Target, 2-oxo-4-hydroxy-4-carboxy-5-ureidoimidazoline decarboxylase from Bacillaceae: MYTLEEINKMDKEQFIARIGWVFEHTPWVASKAWDLFPAIHSLNQLHEVMVQVVKEASKDEQLNLIRAHPDLGGRIKMTDSSVKEQQGAGLDQLSEAEFESFLLLNKEYRQKFDFPFILAVKGHTKDTIYQEMERRMKHSIDEEFATALSQIFKISFIRLEGIVKDALEA

Starting nanobody binder, numbered sequentially: QVQLQESGGGLVQAGGSLRLSCKASGITLSTLIVTWYRQAPGKERELVALINSRGTSITVDSVKGRFTISRDNVQNTVYLEMNNLKPEDTAVYYCNAREGFDDDSYWGQGTQVTVSS

Folding the sequences together gives this model.
């Protein structure tokens, strides 16, 4: 956990290494955000500057950020009664029918949008994830691109809350 | 009342064909995931084929190229077309319909398929 004071004392390389990972494999977000900061006064401000960097980036850069995320197909598994290892939001404990349904839907999603399905999984179950995928399959490519970015912003905020002491107690 | 009714089973010689039907009443199949299962005596129920709400489907490897699942939304019916039948395909075939991954799913009573050598 870092305080805001500790973050403000970081040099650019430290900031990228320690904070920049909140955007999946995309260090240029933190690099550009560093160049825009005079000082960080809150968790929300820190996050909003990084989000603005992504929003002002080219469509190709935004697409690269989206494609840096792991594919759902590599995260889904049928339940193995002999092994109890958690790898995601219940997607590693699927029945055979559930597994086949997710695999098919993920294939359809990738065929339509040509980028991975991105969802901030906090608070979701396998059922709510499936329903969200079904709903988002109805989106246009432009709508889903915007939705994917919105989910990346949620994920990055959750990650940032986990490492910055400025986060408020609920 | 929700009911799923399988039909089209029977006795057929190896190499023959059958078409199973799963007709629904009290629920609309077009928005559901429909799965065909089969269960041979003394064995666990196994998945055979699945069709999603968009009409995209899968079949398991043991029946790939021989079985085809399809949907007729006007008749509120899902079919399992079974070709080049083998004695190991002998089982009771069940259809199952579900909205998602919650516990709200519906089962038919099953239809017997018997393939003689």
């Amino acid at each position: 956990m870092y305080t805001l004071e500790e973050i403000n004392k970081m040099d650019k390389e430290q900031f990228i290494a320690r904070i920049g990972w909140v955007f999946e494999h995309t260090p240029w977000v933190a690099s550009k955000a560093w160049d825009l900061f005079p000082a960080i006064h809150s968790l929300n401000q820190l996050h909003e500057v990084m989000v603005q960097v992504v929003k002002e980036a080219s469509k190709d850069e935004q697409l690269n950020l989206i494609r840096a995320h792991p594919d759902l197909g590599g995260r889904i598994k049928m339940t193995d009664s002999s092994v109890k290892e958690q790898q995601g939001a219940g997607l590693d404990q699927l029945s055979e029918a559930e597994f086949e349904s997710f695999l098919l839907l993920n294939k359809e999603y990738r065929q339509k949008f040509d980028f991975p399905f991105i969802l901030a999984v906090k608070g979701h179950t396998k059922d709510t994830i499936y329903q969200e995928m079904e709903r988002r399959m109805k989106h246009s490519i432009d709508e889903e691109f915007a939705t994917a970015l919105s989910q990346i912003f949620k994920i990055s905020f959750i990650r940032l809350e986990g490492i910055v002491k400025d986060a408020l107690e609920a | 009342q929700v009911q799923l009714q399988e039909s089209g089973g029977g006795l057929v010689q190896a190499g023959g064909s059958l078409r199973l039907s799963c007709k629904a009443s009290g629920i609309t199949l077009s928005t559901l995931i429909v799965t065909w299962y089969r269960q041979a005596p003394g064995k666990e129920r196994e998945l055979v084929a699945l069709i999603n709400s968009r009409g995209t489907s899968i079949t398991v490897d043991s029946v790939k190229g021989r079985f085809t699942i399809s949907r007729d939304n006007v008749q509120n019916t899902v079919y399992l077309e079974m070709n080049n039948l083998k004695p190991e395909d002998t089982a009771v075939y069940y259809c199952n319909a579900r909205e998602g991954f919650d516990d709200d799913s519906y089962w038919g009573q099953g239809t017997q398929v018997t393939v003689s050598s």

All structures and outcomes here come from computed predictions, not from measurements.

## Step 1

Binder Ile33 in CDR1 rests against target Tyr130, while Asn52 in CDR2 touches target Leu104 and hydrogen bonds to Glu108. Is Ile33 to Lys with Asn52 to Arg a gain, a loss or neutral for binding?

Prediction: A large loss. The variant has no reliable placement on the target. Two long, charged side chains may not fit where compact ones sat.

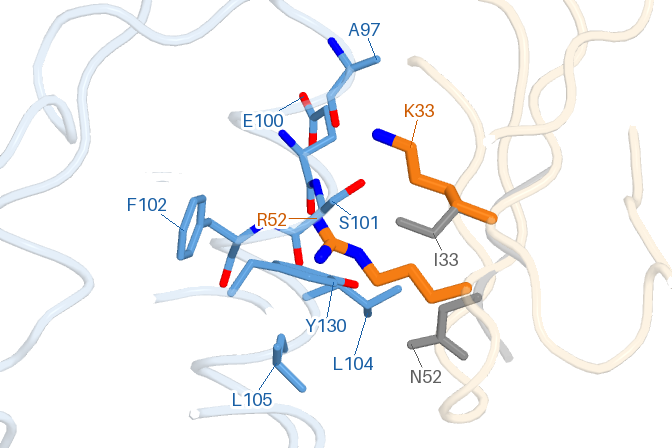
Ile33 to Lys and Asn52 to Arg near target Leu104 and Tyr130, with old side chains gray, new ones orange and target residues blue. Here and below, any dashes link polar atoms that lie close in one sampled model; the text counts only contacts that most of the models share.

## Step 2

Binder Phe101 in CDR3 lies against target Glu98, Ser101, Phe102, Lys126, Asp127 and Tyr130. Does the binder lose affinity with Phe101 to His plus Asn52 to Tyr, at the Leu104 and Glu108 contact?

Prediction: Yes, a great deal. No dependable pose emerges. Histidine offers less hydrophobic surface and tyrosine may crowd position 52, so either could be responsible.

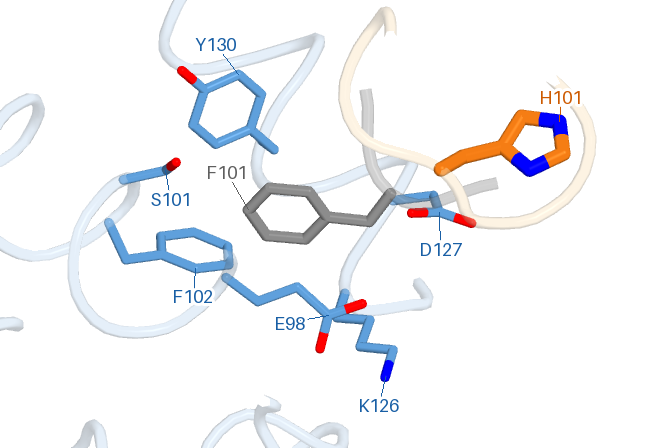
Phe101 to His near target Phe102 and Tyr130.

## Step 3

In CDR2, binder Arg54 forms salt bridges with target Glu108 and Glu134, and Ile58 touches target Glu100 and Leu104. Arg54 to Lys with Ile58 to Leu: keep or toss?

Prediction: Toss; binding worsens sharply. The docking becomes uncertain. Charge and hydrophobicity are conserved, which suggests that shape matters at one or both sites.

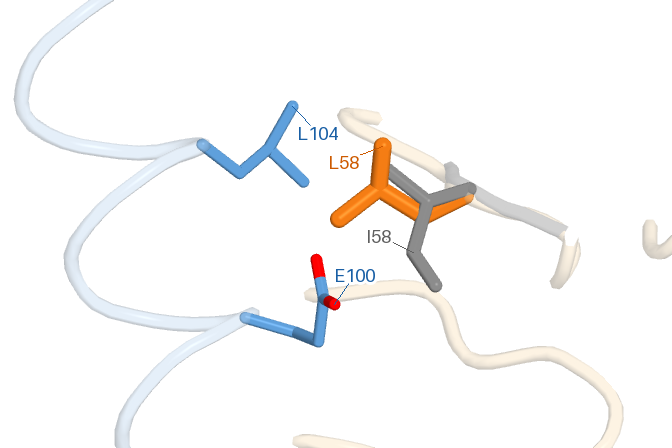
Ile58 to Leu near target Glu100 and Leu104.

## Step 4

Binder Gly100 in CDR3 only grazes target Asp127 and Gln131, while Phe101 covers the patch around target Phe102 and Tyr130. How would you label Gly100 to Lys with Phe101 to Met: gain, loss or neutral?

Prediction: A gain, and this becomes the parent sequence. Lys100 lies against target Tyr130 and forms a salt bridge with Glu134. Met101 retains target Glu98, Ser101, Phe102 and Tyr130, and its backbone hydrogen bond moves from Asp127 to Ser101.

The binder also shifts. Its Ile33 moves to target Ser101 and Leu104, its Thr35 hydrogen bonds to target Glu100, and its Leu47 leaves target Glu96 and Ala97. The new charge pair and flexible methionine may both help.

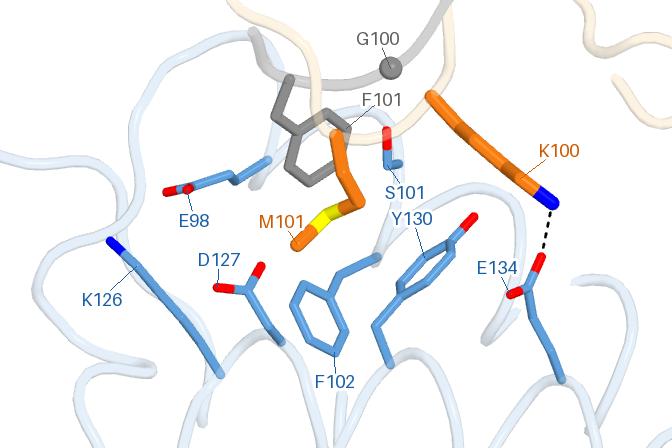
Gly100 to Lys and Phe101 to Met near target Phe102, Tyr130 and Glu134.

## Step 5

Binder Arg54 now pairs with target Glu108 alone. Its neighbor Thr56 hydrogen bonds to that glutamate and touches target Lys107. Does Arg54 to Asn with Thr56 to His cost affinity?

Prediction: Yes, heavily. No convincing complex forms, plausibly because two partners of Glu108 change at once.

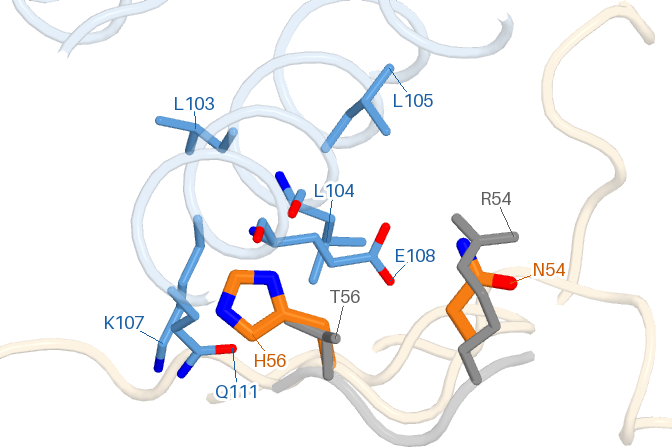
Arg54 to Asn and Thr56 to His near target Lys107 and Glu108.

## Step 6

In CDR3, binder Arg98 touches target Ala97 and forms a salt bridge with Glu100, while binder Asp103 hydrogen bonds to target Ser95. Keep or toss Arg98 to Val with Asp103 to Phe?

Prediction: Toss; binding is much weaker. Neither new residue holds a consistent contact, and binder Ile33 and Leu47 slide back to their starting partners. The nonpolar replacements cannot make the polar links that probably steadied the pose.

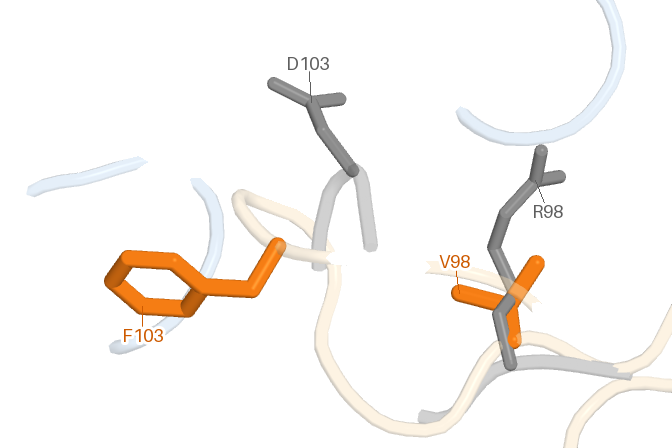
Arg98 to Val and Asp103 to Phe, with no target residue close enough to draw.

## Step 7

Binder Ser57 in CDR2 makes a backbone hydrogen bond to target Lys107, and Asp103 still reaches target Ser95. Is Ser57 to Glu with Asp103 to Tyr a gain, a loss or neutral?

Prediction: A loss. Glu57 preserves the backbone bond, but Tyr103 gives up Ser95 and just brushes target Ala97. Binder Arg98 adds hydrogen bonds to target Ala97 and Ser101, yet the missing Ser95 bond or a new acid near this acidic face may outweigh them.

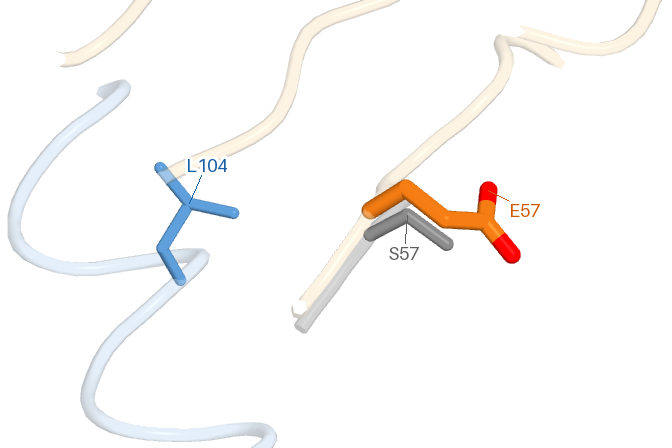
Ser57 to Glu near target Leu104.

## Step 8

Binder Thr35 in CDR1 hydrogen bonds to target Glu100, as Thr56 does to target Glu108. Is affinity lost with Thr35 to Arg and Thr56 to Arg?

Prediction: Yes, by a wide margin. The binder finds no clear pose. Arginine complements glutamate in charge but is probably too long for at least one site.

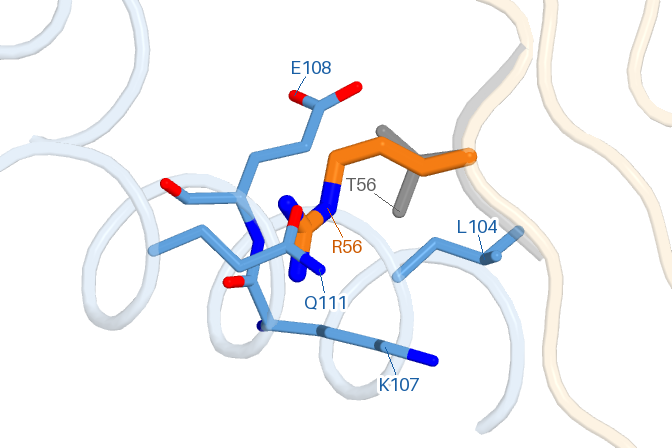
Thr56 to Arg near target Lys107 and Glu108.

## Step 9

Binder Leu50 in CDR2 sits against target Glu100 and Leu104, and Met101 against target Phe102 and Tyr130. Leu50 to Phe with Met101 to Leu: keep or toss?

Prediction: Toss; binding drops steeply. The pose is unresolved. Both sites stay hydrophobic, so the added ring or branch may fit poorly.

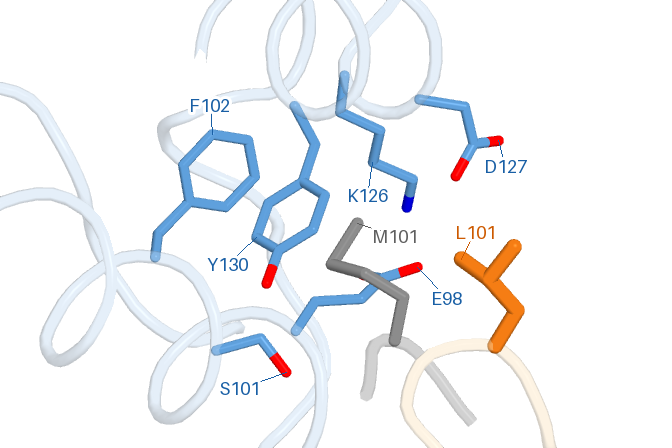
Met101 to Leu near target Phe102 and Tyr130.

## Step 10

Binder Ser57 reaches target Lys107 through its backbone. Is Ser57 to Arg alone a gain, a loss or neutral?

Prediction: A gain, giving the new parent sequence. Arg57 makes the same backbone bond. Elsewhere, binder Arg98 adds a salt bridge to target Glu96, and Thr35 and Thr56 settle against target Glu100 and Leu104, respectively. Binder Ile33 leaves target Ser101, and Lys100 packs less against target Glu134. Arg57's own contact does not explain the gain, though positive charge may suit the acidic surface.

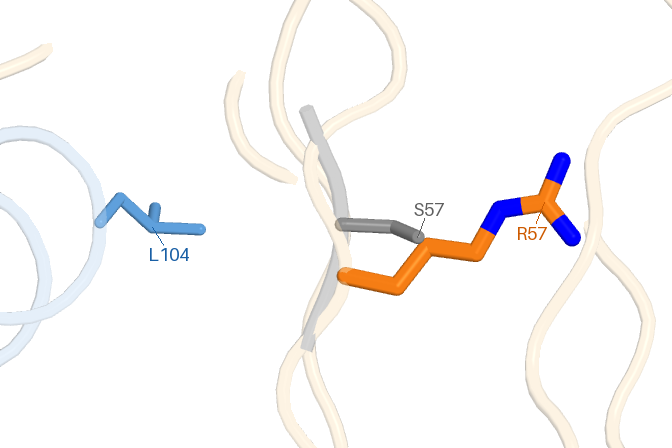
Ser57 to Arg near target Leu104.

## Step 11

Binder Met101 spans target Glu98, Ser101, Phe102 and Tyr130, and Asp103 bonds to target Ser95. Does Met101 to Ala with Asp103 to Gln lower affinity?

Prediction: Yes, affinity is lost. Ala101 only skims target Ala97 and Ser101, and Gln103 has no lasting partner. Binder Arg98 also loses target Glu96, and Lys100 loses Tyr130. Alanine is probably too small to cover the aromatic patch, though the Ser95 bond disappears too.

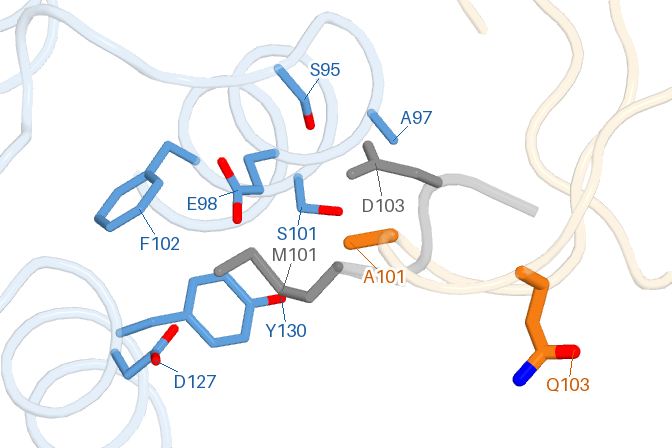
Met101 to Ala and Asp103 to Gln near target Ser95, Phe102 and Tyr130.

## Step 12

Binder Asn52 and Arg54 both engage target Glu108. Should Asn52 to Tyr with Arg54 to Asn be kept or tossed?

Prediction: Tossed; binding is far poorer. The variant cannot be placed with confidence. Adding bulk and removing charge likely disrupts the hold on Glu108.

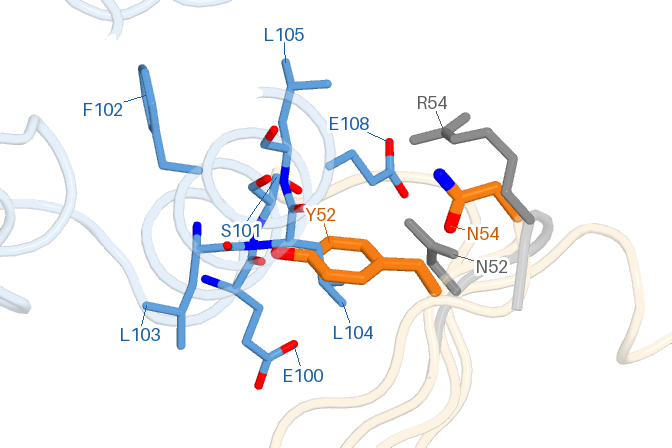
Asn52 to Tyr and Arg54 to Asn near target Leu104 and Glu108.

## Step 13

Binder Arg98 touches target Ala97 and bridges to Glu96 and Glu100, while binder Asp102 in CDR3 hardly reaches Ala97. Which label fits Arg98 to Lys with Asp102 to Ile: gain, loss or neutral?

Prediction: Gain, and the parent sequence takes both mutations. Lys98 lets go of Glu96 but keeps Ala97 and the Glu100 salt bridge, now also packing against Glu100. Ile102 remains peripheral, and binder Ile33 regains target Ser101. Removing an acid near the target's glutamates may help, but neither mutation is tested alone.

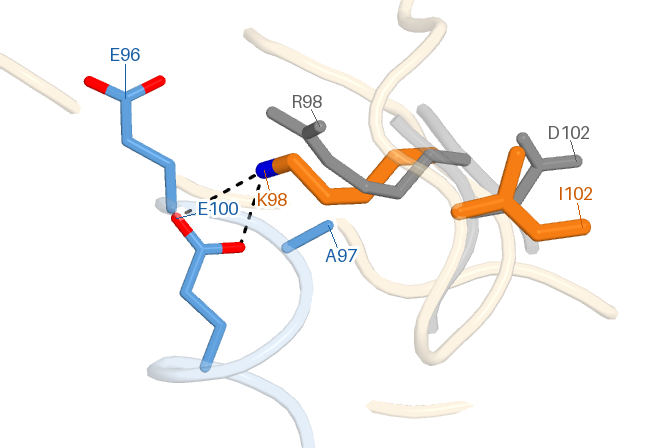
Arg98 to Lys and Asp102 to Ile near target Glu96, Ala97 and Glu100.

## Step 14

Binder Leu50 and Asn52 both touch target Leu104, with Asn52 also bonding to Glu108. Does affinity fall with Leu50 to Phe and Asn52 to Gly?

Prediction: Yes, greatly. The binder moves, leaving Phe50 faintly touching target Leu36 and Val49, and Gly52 without a stable contact. Framework Arg45 loses its salt bridge to target Glu96. Extra bulk and a missing hydrogen bond may together dislodge CDR2.

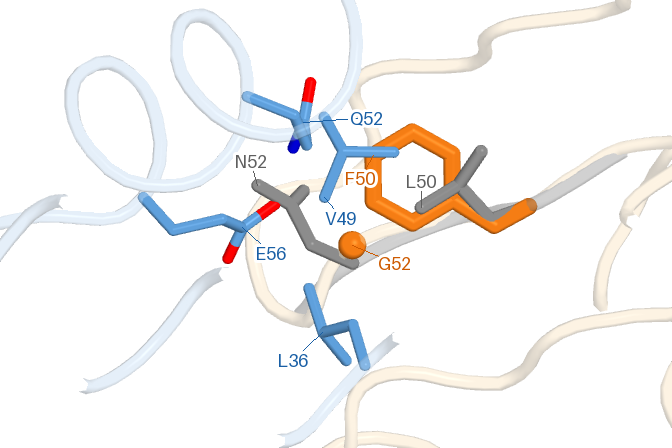
Leu50 to Phe and Asn52 to Gly, with target Leu36 and Val49.

## Step 15

Binder Ile58 now nestles against target Leu103, Leu104 and Lys107. Ile58 to Leu alone: keep or toss?

Prediction: Toss; binding worsens severely. No trustworthy pose remains. Since the two residues are isomers, isoleucine's branch near the backbone probably matters for fit. This mutation may also suffice to explain step 3.

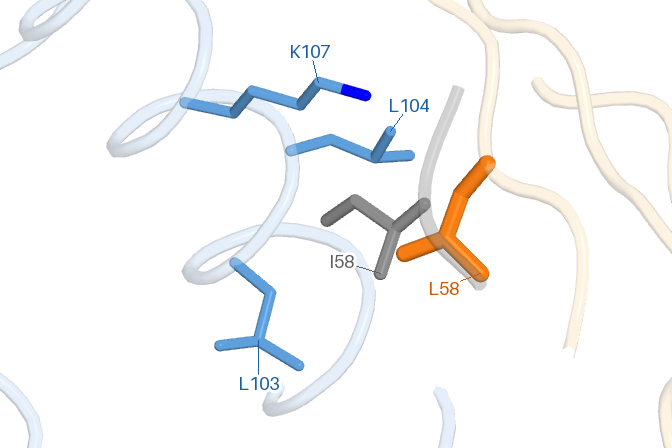
Ile58 to Leu near target Leu103, Leu104 and Lys107.

## Step 16

Binder Ile33 contacts target Ser101 and Leu104, and Arg54 pairs with target Glu108. Is Ile33 to Val with Arg54 to Ser a gain, a loss or neutral?

Prediction: A large loss. The binder's position is uncertain. Valine trims the hydrophobic contact and serine cannot form the salt bridge, so both may contribute.

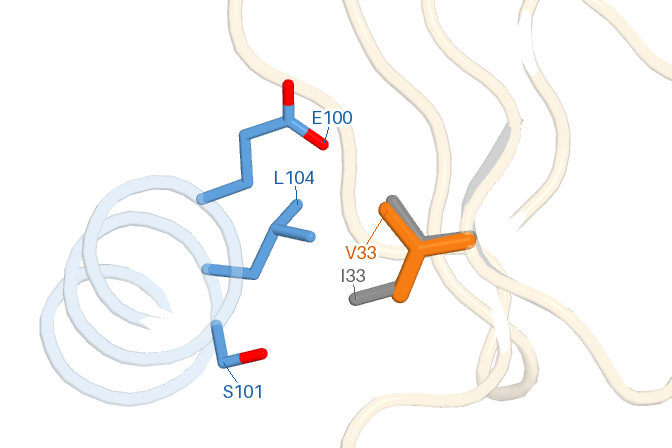
Ile33 to Val near target Ser101 and Leu104.

## Step 17

With those same contacts in the parent sequence, does Ile33 to Phe with Arg54 to Ile weaken binding?

Prediction: Yes, drastically. Again there is no reliable pose. The ring may crowd target Leu104, while isoleucine offers Glu108 no charge.

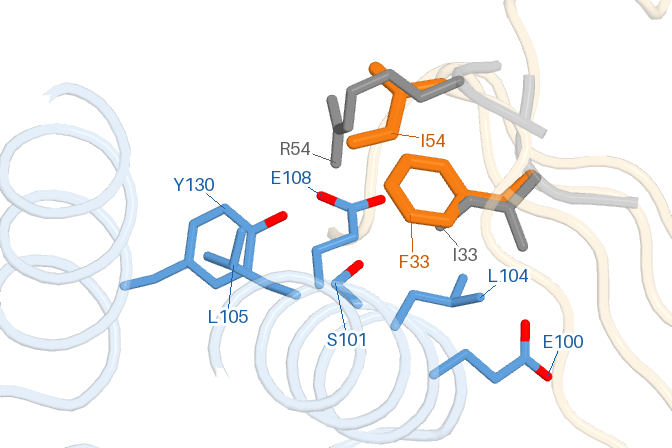
Ile33 to Phe and Arg54 to Ile near target Leu104 and Glu108.

## Step 18

Binder Thr35 both touches and hydrogen bonds to target Glu100. Thr35 to Leu: keep or toss?

Prediction: Toss; binding is far worse. The complex is poorly defined. Leucine is larger and lacks a hydroxyl, so this site probably needs a small hydrogen bond donor, consistent with step 8.

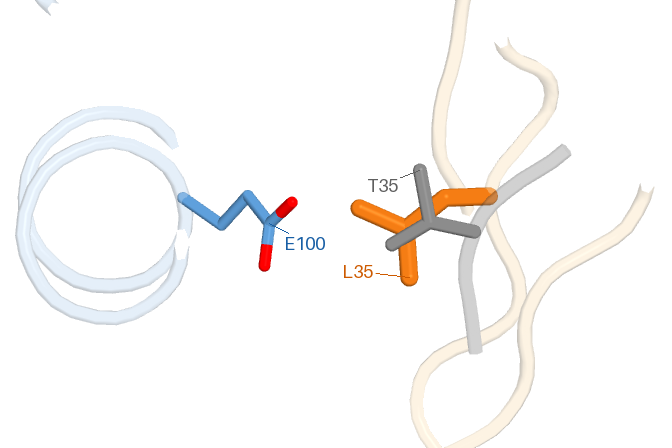
Thr35 to Leu near target Glu100.

## What the target wants

The best design comes from step 13. It carries Arg57, Lys98, Lys100, Met101 and Ile102, and is predicted to bind far better than the start.

Final sequence: QVQLQESGGGLVQAGGSLRLSCKASGITLSTLIVTWYRQAPGKERELVALINSRGTRITVDSVKGRFTISRDNVQNTVYLEMNNLKPEDTAVYYCNAKEKMIDDSYWGQGTQVTVSS

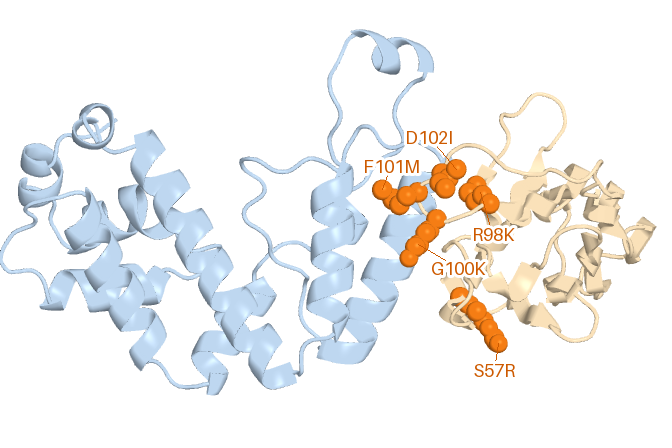
The final complex, with the target pale blue, the binder pale orange and the mutated side chains as orange spheres.

The predictions favor a hydrophobic center ringed by partners for the target's glutamates. Binder Ile33, Leu50 and Ile58 gather around target Leu104, while Met101 covers target Phe102 and Tyr130. Target Glu108 is held by binder Asn52, Arg54 and Thr56, and target Glu100 by binder Thr35, Tyr37 and Lys98. At the edges, binder Arg45 pairs with target Glu96, Lys100 with Glu134, and Asp103 with Ser95.

Single mutations give the firmest predicted preferences: arginine over serine at binder position 57, isoleucine over leucine at 58, and threonine over leucine at 35. Paired mutations argue more tentatively against replacing Arg54 or Asp103, resizing Ile33 or Asn52, enlarging Leu50 or Thr56, and shrinking Met101. Positive charge appears welcome where there is room, but not at the expense of close-fitting contacts.